Interviewer: The binder covers a mostly helical surface of a YbaB/EbfC DNA-binding family protein from Actinomycetes. How does it sit there?
The target's sequence is MSAGGLLDPDGAMEQVAEWRGRIERMAAETQAMSDRLQELRMSAADPNGLCEVTVDASGALVDLRLGQRIQRVAPDVVARTIMSTMREAKARLAERSREVIEETMPGSPTGRAIAERVRERLNEPGPAPDHTSDQGPDQPRDRW
The 92-residue starting minibinder is SPFFNLPFFSDEDAEIIYREALRELLDDNGIYSASDEAISQFVEVLRGFLDDDEGADDDELRERLEELKEEFKNQGEDDLAKFVENLIERLD

Computed backbone of the complex, before any changes:
Amino acid sequence: MSAGGLLDPDGAMEQVAEWRGRIERMAAETQAMSDRLQELRMSAADPNGLCEVTVDASGALVDLRLGQRIQRVAPDVVARTIMSTMREAKARLAERSREVIEETMPGSPTGRAIAERVRERLNEPGPAPDHTSDQGPDQPRDRW
Amino acid sequence: SPFFNLPFFSDEDAEIIYREALRELLDDNGIYSASDEAISQFVEVLRGFLDDDEGADDDELRERLEELKEEFKNQGEDDLAKFVENLIERLD
């Protein structure tokens, strides 16, 4: 079963080593969770068959498919539909991310803190161009 | 550090893991309800002895644990104070 000094709190340095081992295990679990999160992709389609979007783990658009029906609607309707479909995909991604974190780190305060930050990042407005404000009198901004 | 390659991970998350690992160790030793303050204090002492670069020896660890034990007694953390006393008794 045990050499007494290794499995009981016999010595302070043995307890430090035990604590370090638990830290290393929890770090490995966190790394595995992060790897699973970074692999996530999520797709959503609009209800009218105009588009399907796919976002990656950061919420970036990585695929966009347009249906033939876009030819029957105004371009600004297509644009608004894409943006709302992206918001839906990001919402699904946030939910899936929370599920992954709970699966890999159940009940973990670290997992909860990470889940909250993922949700906040995915709910932030993207750096999408918005030309209705202070940009009007200035030069067009860089896309960064 | 095992945490620096994680894009969603912050330095505060590392501290959370240090604390959770200590709570797990204490739970396995029958100590279930230490305060967050006591846990943070214990982590601070133990962090000083994690790496080869610390320069600490058994005498320094003993001194830090003695101070910690007295602080736990002052806080009413009697189970932790006893745990630390047992650690001190087994140094060397």
């Amino acid at each position: 079963m045990s050499a007494g000094g290794l499995l009981d709190p016999d010595g302070a340095m043995e307890q430090v080593a035990e604590w370090r081992g638990r830290i290393e295990r929890m770090a490995a679990e966190t790394q595995a969770m992060s790897d699973r999160l970074q692999e996530l992709r999520m797709s959503a389609a609009d209800p009218n068959g105009l588009c399907e979007v796919t976002v990656d783990a950061s919420g970036a658009l990585v695929d966009l498919r347009l249906g033939q029906r876009i030819q029957r609607v105004a371009p600004d309707v297509v644009a608004r539909t894409i943006m709302s479909t992206m918001r839906e995909a990001k919402a699904r991604l946030a939910e899936r991310s929370r599920e992954v974190i709970e699966e890999t780190m159940p009940g973990s305060p670290t997992g909860r803190a990470i889940a909250e930050r993922v949700r906040e990042r995915l709910n932030e407005p993207g750096p999408a161009p918005d030309h209705t404000s202070d940009q009007g009198p200035d030069q067009p901004r860089d896309r960064w | 550090s095992p945490f620096f390659n994680l894009p969603f991970f912050s330095d505060e998350d590392a501290e959370i893991i240090y604390r959770e690992a200590l709570r797990e160790l204490l739970d396995d030793n029958g100590i279930y309800s230490a305060s967050d303050e006591a846990i943070s204090q214990f982590v601070e002492v133990l962090r000083g002895f994690l790496d080869d670069d610390e320069g600490a020896d058994d005498d320094e660890l003993r001194e830090r644990l003695e101070e910690l034990k007295e602080e736990f007694k002052n806080q009413g953390e009697d189970d932790l104070a006893k745990f630390v006393e047992n650690l001190i008794e087994r140094l060397d």

Designer: Its opening loop and first helix lie across the target's helical stretches from Ala12 to Gln38 and Pro109 to Arg121, while later segments reach around Trp19 and Ala12. All structures and outcomes here are predictions, with no measured affinities behind them. Each candidate is compared with the template, the best design so far.

Interviewer: Does Glu20Asp disrupt the binder's association with the target?

Designer: Yes, predicted association is weaker. Glu20, in the first helix, lies against the target's Met26 and Pro109. Aspartate hydrogen-bonds to Thr110 but gives up that packing, probably because it is a carbon shorter.

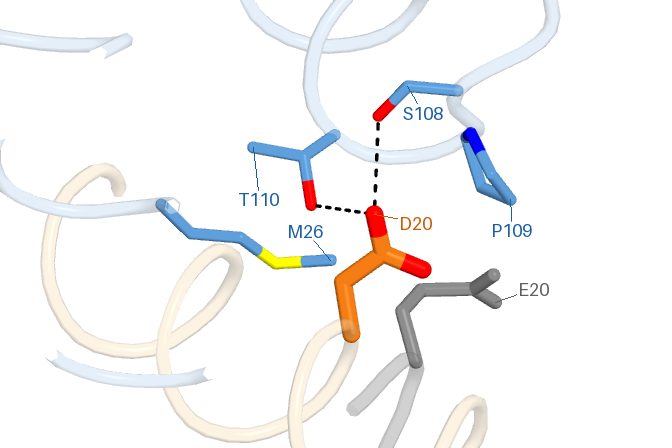
Glu20Asp near target Met26, Pro109 and Thr110, with the old side chain gray, the new one orange and target residues blue. In every panel, a dashed line is a polar contact in that particular model; a bond that most other predictions lack is treated as absent in the text.

Interviewer: Which binds more tightly, Phe83Trp or the template?

Designer: Neither; the predictions look equivalent. In the fourth helix, phenylalanine rests on the target's Pro9, while tryptophan only grazes Gln15. The Pro9 contact seems dispensable, and the template stays.

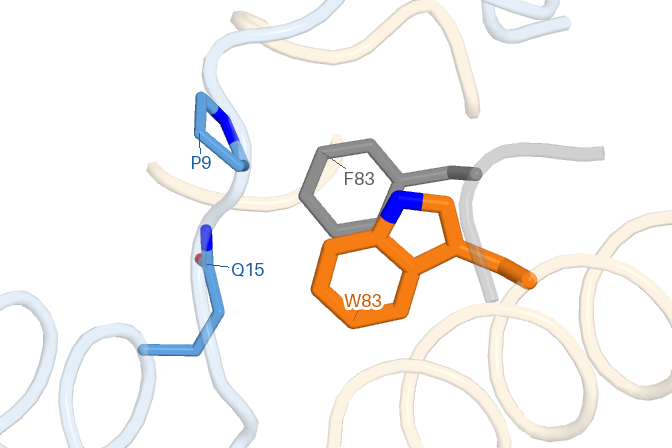
Phe83Trp with target Pro9 and Gln15.

Interviewer: How is binding affected by Leu6Asn/Phe9Ala/Asn29Lys/Arg90Gln?

Designer: Positively, in the prediction, so this becomes the template. In the opening loop, Asn6 trades leucine's broader packing for a hydrogen bond to the target's Ser34, keeping contact with Gln31. Ala9 largely relinquishes phenylalanine's contacts with target Thr30 and Ile114, while binder Phe8 gains Ser34. Lys29 brushes target Gln15, and Gln90 keeps Gly11 but loses Asp10. A polar residue may suit the Ser34 patch, but no single replacement can take the credit.

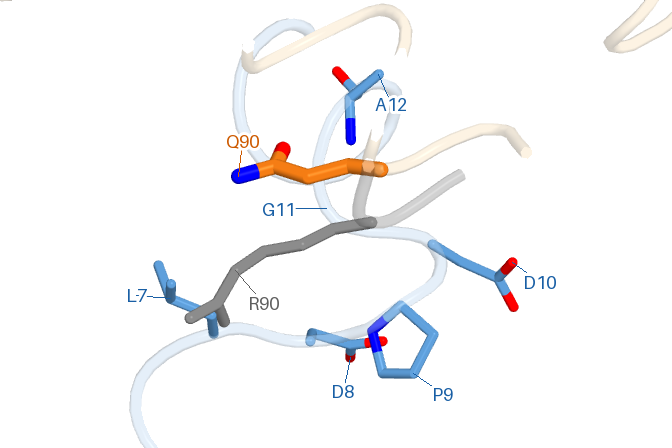
Arg90Gln with target Asp10, Gly11 and Ala12.

Interviewer: Is Leu22Arg tolerated without loss of affinity?

Designer: No, predicted affinity falls sharply, and no reliable binding arrangement emerges. The binder's Leu22, in the first helix, sits against the target's Trp19, as do Tyr18 and Leu46. A long, charged side chain probably fits badly in that hydrophobic cluster.

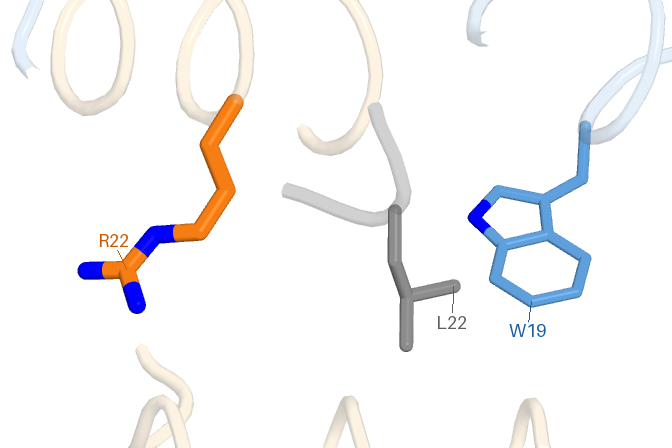
Leu22Arg beside target Trp19, with the variant laid onto the template's pose.

Interviewer: Does Asn5Asp/Phe8Ala/Leu25Ile/Lys29Tyr disrupt association?

Designer: Yes, it is predicted to. Phe8 reaches from the loop to the target's Ser34, Leu37, Gln38 and Val118; alanine has only a backbone hydrogen bond to Gln31. Asp5 makes no lasting contact, and binder Pro2 and Phe3 lose theirs. Ile25 adds target Trp19 and Tyr29 hydrogen-bonds to Gln15. Losing the ring is a plausible cause, though it isn't isolated.

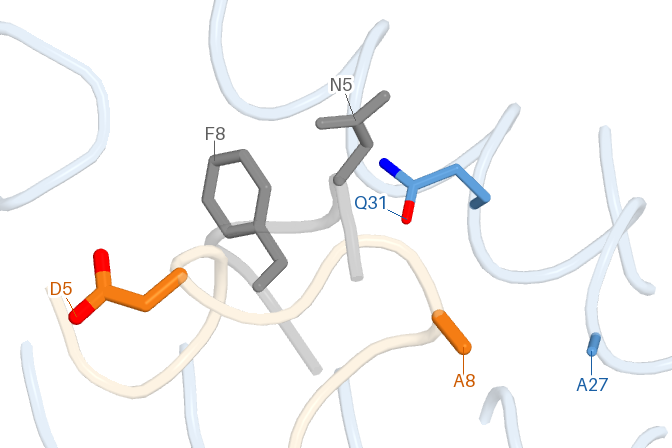
Phe8Ala and Asn5Asp near target Ala27 and Gln31, with the old binder laid onto the new pose.

Interviewer: Compare Phe3His/Asn5His/Ile17Val/Leu61Ile with the template. Which binds more tightly?

Designer: The template is predicted to. Neither histidine settles on the target, whereas Phe3 covers its Ala27 and Thr30. The smaller Val17 keeps target Ile23 and Met26 but loses Thr110, and Ile61 only skims Met13. The binder also shifts, so the cost may be shared.

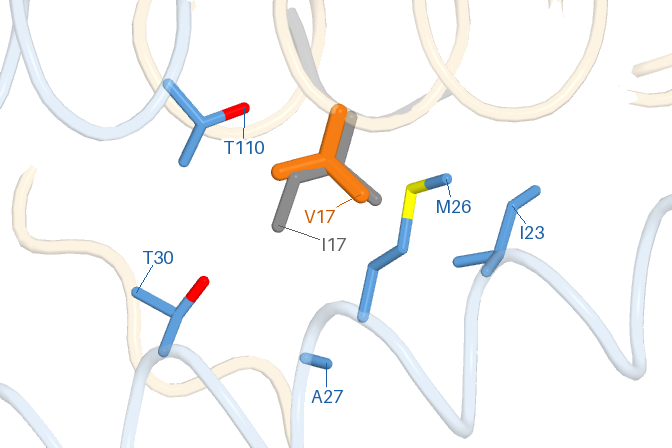
Ile17Val with target Ile23, Met26 and Thr110.

Interviewer: What does Asp13Glu/Ile16Glu/Ile17Leu/Ala21Lys do to binding?

Designer: Predicted binding is much worse, with no dependable placement. All these replacements face the target from the first helix. In the template, Asp13 forms a salt bridge with target Arg117, Ile16 covers Pro109 and Thr110, and Ile17 and Ala21 meet Ile23 and Met26. New charges at 16 and 21 could spoil that nonpolar packing, but the effects can't be separated.

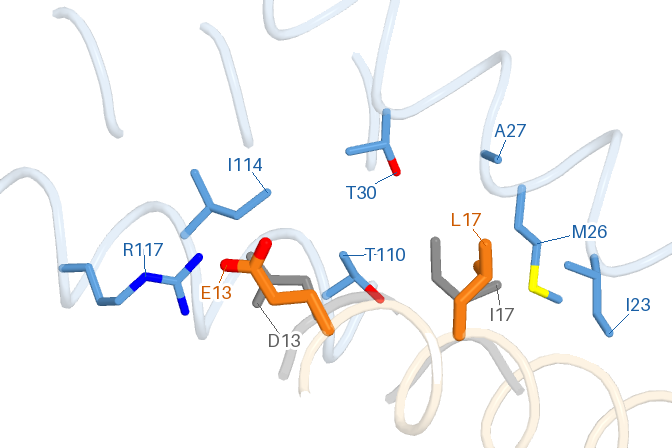
Ile17Leu and Asp13Glu near target Ile23, Met26 and Arg117, with the variant laid onto the template's pose.

Interviewer: Can the binder take Glu20Gln without losing affinity?

Designer: Yes, computed affinity is essentially unchanged, and the template stays. Glutamine keeps the target's Pro9-distant contact at Pro109 and also reaches Met26. Set beside aspartate, this suggests that length matters more here than negative charge.

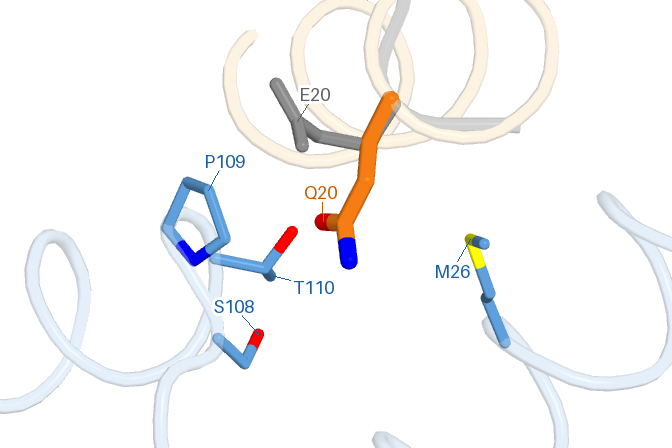
Glu20Gln with target Met26, Ser108, Pro109 and Thr110.

Interviewer: Is association disrupted by Ile16Val/Leu22Tyr/Phe49Tyr/Gln90Ala?

Designer: Yes, severely in the prediction, which finds no convincing complex. Valine and alanine shorten side chains that meet the target's Pro109 and Gly11, respectively. The tyrosines bring hydroxyls to hydrophobic contacts, position 22 against target Trp19 and position 49 against Met13 and Val16. Given the arginine result, position 22 is a suspect, though unproven.

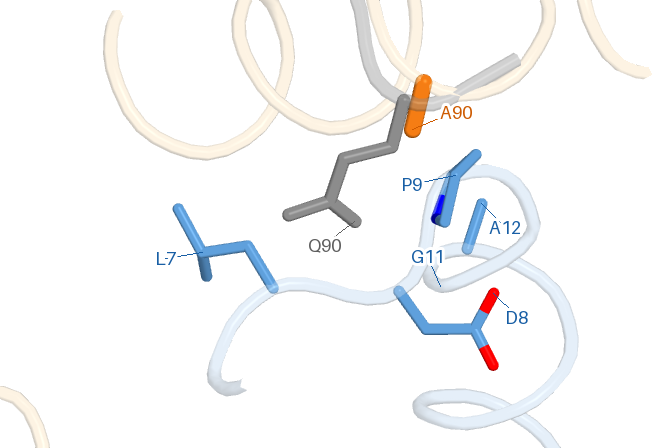
Gln90Ala near target Gly11 and Ala12, with the variant laid onto the template's pose.

Interviewer: Between Leu50Val and the template, which holds tighter?

Designer: Neither is predicted to have the edge, so the template stands. Leu50, in the loop after the second helix, touches the target's Trp19 and Arg20; valine keeps only Arg20. Other binder residues may cover Trp19 well enough.

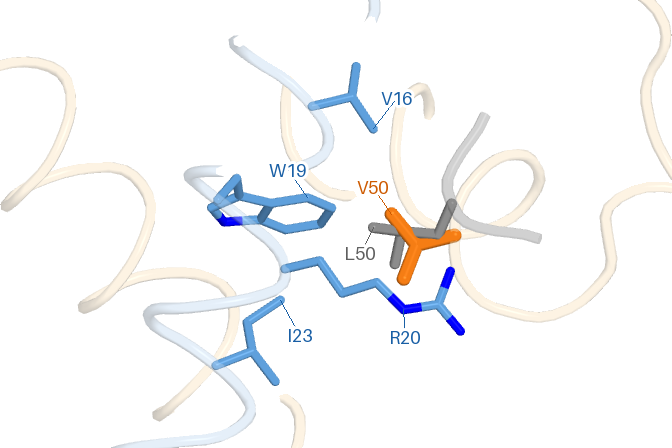
Leu50Val with target Val16, Trp19, Arg20 and Ile23.

Interviewer: How is binding affected by Phe3Leu?

Designer: It isn't, really, according to the prediction. Leucine keeps the target's Ala27 and exchanges Thr30 for Ile23, while binder Phe4 moves onto Ala27 and Thr30. The loop apparently compensates by rearranging. We keep Phe3.

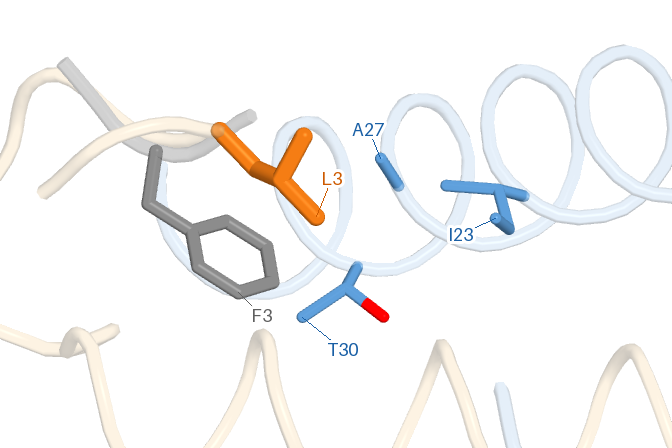
Phe3Leu with target Ile23, Ala27 and Thr30.

Interviewer: Is Ile16Phe tolerated with affinity intact?

Designer: No, modelled affinity drops. Isoleucine fits against the target's Pro109 and Thr110, whereas the ring lies on Ala113 instead. Binder Asp13 gains a salt bridge to Arg121, but Pro2 and Phe3 lose their contacts. The bulkier side chain probably can't occupy the same spot.

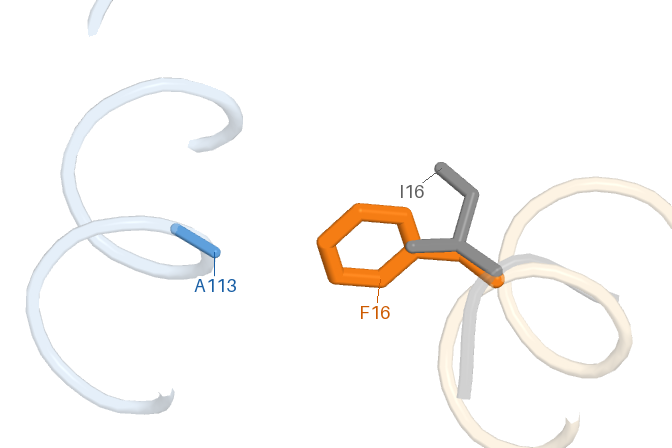
Ile16Phe beside target Ala113, with the old binder laid onto the new pose.

Interviewer: Does Asn6His/Ile17Val/Leu50Thr/Gln90Ser disrupt association?

Designer: Yes, expected association weakens. His6 lacks asparagine's hydrogen bond to the target's Ser34, Val17 again loses Thr110, and binder Pro2 and Phe3 come away. Thr50 adds target Val16 and Ser90 hydrogen-bonds to Ala12's backbone, apparently without making up the difference. Both valine candidates hint that position 17 needs more reach, but neither isolates it.

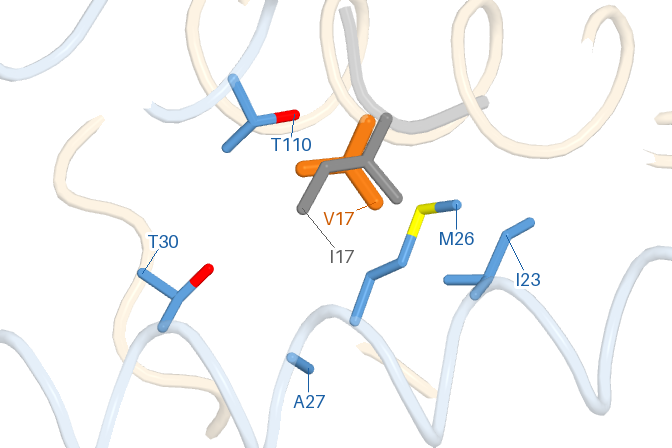
Ile17Val among target Ile23, Met26, Ala27 and Thr110.

Interviewer: Which is tighter, Phe8Gln/Ala21Leu/Arg47Tyr/Leu91Ala or the template?

Designer: The template, by a wide predicted margin; the candidate has no trustworthy pose. Glutamine removes the ring beside the target's Leu37 and Val118, and leucine may crowd Arg22, Ile23 and Met26 where alanine fits. Position 47 loses an arginine that only grazes target Trp19, and position 91 a leucine resting on Ala12. The cause remains uncertain.

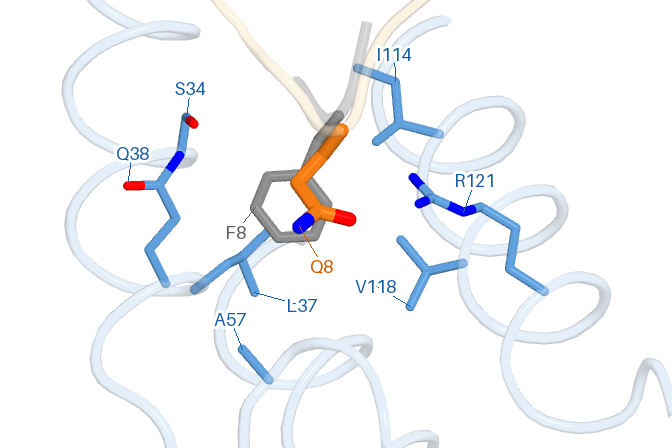
Phe8Gln with target Ser34, Leu37, Gln38 and Val118.

Interviewer: How does binding respond to Phe3Trp?

Designer: Hardly at all in the prediction, and Phe3 stays. Tryptophan keeps the target's Ala27 and reaches Ile23 and Glu24 in place of Thr30. Together with leucine, it suggests this loop position accepts hydrophobic side chains of varied size.

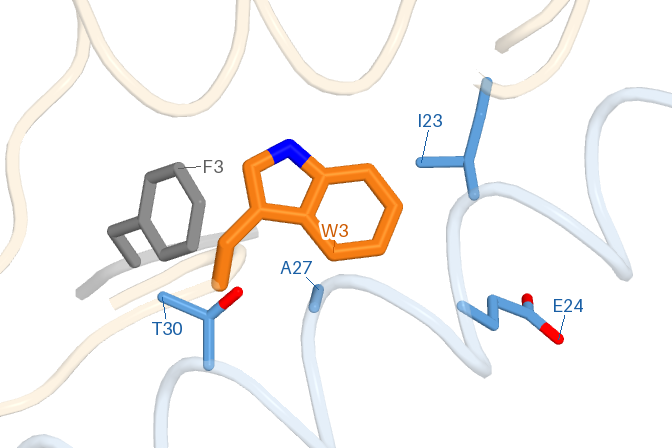
Phe3Trp with target Ile23, Glu24, Ala27 and Thr30.

Interviewer: Is Phe3Leu/Asn5Thr/Asn6Ser/Glu20Arg accepted without loss of affinity?

Designer: No, predicted affinity is lower. Leu3 is neutral alone, and Thr5 brushes the target's Gln31 as asparagine does. Ser6 loses the hydrogen bond to Ser34. Arg20 meets target Met26 and Pro109 and hydrogen-bonds to Ser108, but binder Ile17 loses Thr110 and Pro7 loses Gln38. Positions 6 and 20 are both plausible causes.

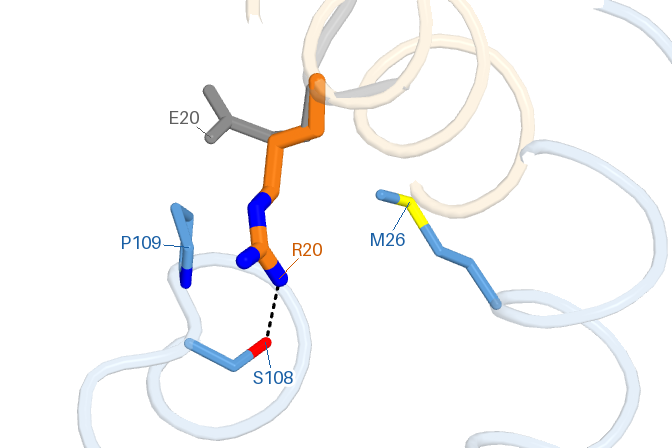
Glu20Arg with target Met26, Ser108 and Pro109.

Interviewer: Does Ile17Leu on its own disrupt association?

Designer: No, predicted association improves, and this becomes the template. Leucine keeps the target's Ile23, Met26 and Thr110, adding Ala27 and a backbone hydrogen bond with Thr110. Nearby, binder Glu20 gains Met26 and a hydrogen bond to Ser108. Branching farther from the backbone may seat the helix better. The earlier candidate containing Leu17 therefore probably suffers from its other replacements.

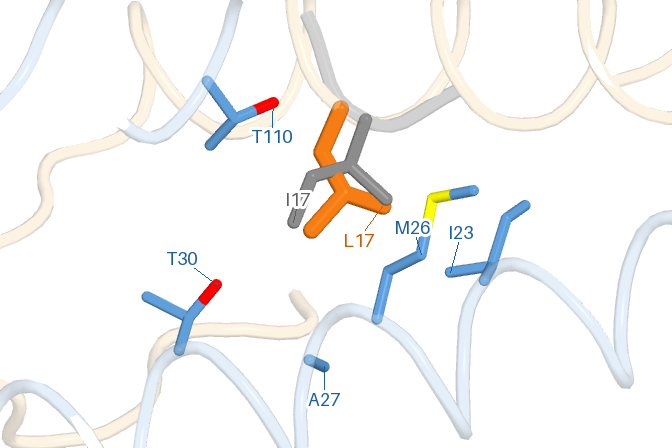
Ile17Leu with target Ile23, Met26, Ala27 and Thr110.

Interviewer: Compare Glu20Ala/Lys29Arg/Leu46Phe/Leu87Ala with that template. Which binds more tightly?

Designer: The template does, by far, as modelled. Ala20 can't make glutamate's hydrogen bonds to the target's Ser108 and Thr110. Arg29 forms a salt bridge with target Glu18 but approaches the like-charged Arg22. Phe46 spreads from target Trp19 onto Gln15 and Val16, while Ala87 keeps Ala12 and loses Gln15. Shortening position 20 may matter, though it isn't tested alone here.

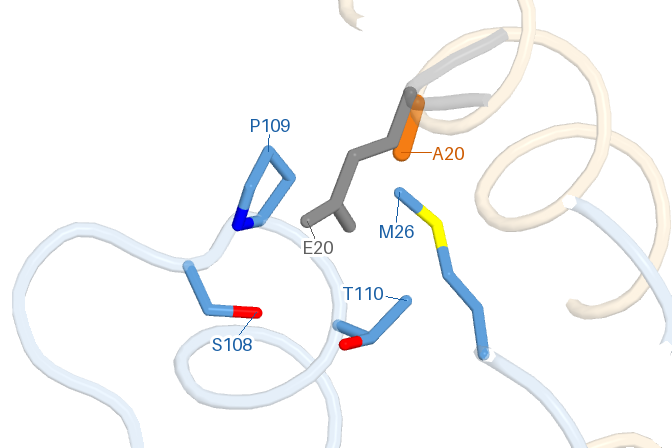
Glu20Ala with target Met26, Ser108, Pro109 and Thr110.

Interviewer: How is binding affected by Glu12Gln/Leu17Glu/Ala21Leu/Leu25Lys?

Designer: Very negatively, in the prediction. Position 12 stays clear of the target. Glu17 hydrogen-bonds to target Thr110 but abandons Ile23 and Ala27, and Leu21 loses Ile23 and Met26 while gaining Trp19. Lys25 pairs with target Glu18, yet binder Ile16 loses its packing and Tyr18 its backbone hydrogen bond to Trp19. The new polar contacts seem poor compensation for a disturbed hydrophobic face.

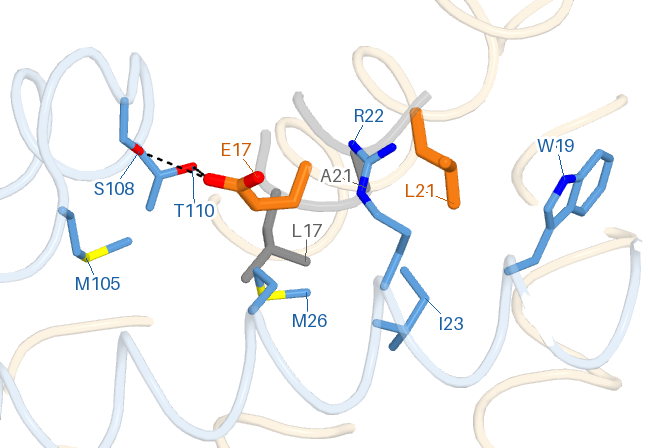
Leu17Glu and Ala21Leu with target Trp19, Arg22, Ile23, Met26 and Thr110.

Interviewer: Which design comes out best overall?

Designer: The one carrying Leu6Asn/Phe9Ala/Ile17Leu/Asn29Lys/Arg90Gln. It is predicted to bind far better than the start, with a confidently modelled interface.
Its sequence is SPFFNNPFASDEDAEILYREALRELLDDKGIYSASDEAISQFVEVLRGFLDDDEGADDDELRERLEELKEEFKNQGEDDLAKFVENLIEQLD

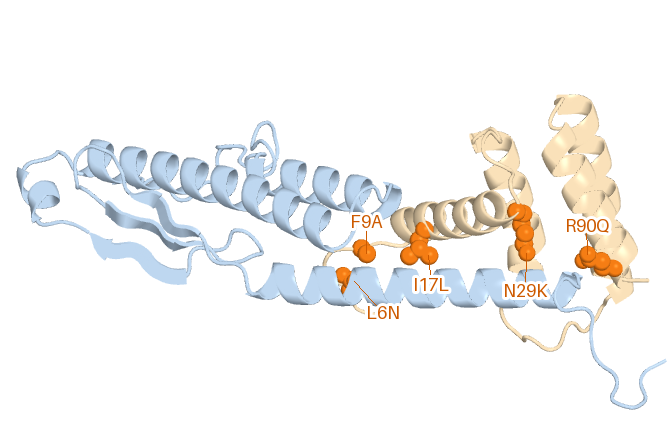
The final complex, with the target pale blue, the binder pale orange and side chains that differ from the start as orange spheres.

Interviewer: What does this target want from a binder?

Designer: The predictions favor a hydrophobic face on the first helix: Ile16 against target Pro109 and Thr110, Leu17 against Ile23, Met26 and Ala27, and Leu22 against Trp19, supported by Tyr18 and Leu46. Position 20 appears to need a polar side chain of glutamate's length. At the edges, binder Asp13 pairs with target Arg117, and Glu24 and Asp28 with Arg22, although those salt bridges aren't tested alone.

Grouped replacements give more tentative support for a small residue at 21, a ring at 8 against target Leu37 and Val118, and asparagine at 6 beside Ser34. Positions 3, 50 and 83 accept the other hydrophobic residues tried singly. The predictions argue against charge on the hydrophobic face, extra bulk at 16, and shorter side chains at 17 or 20.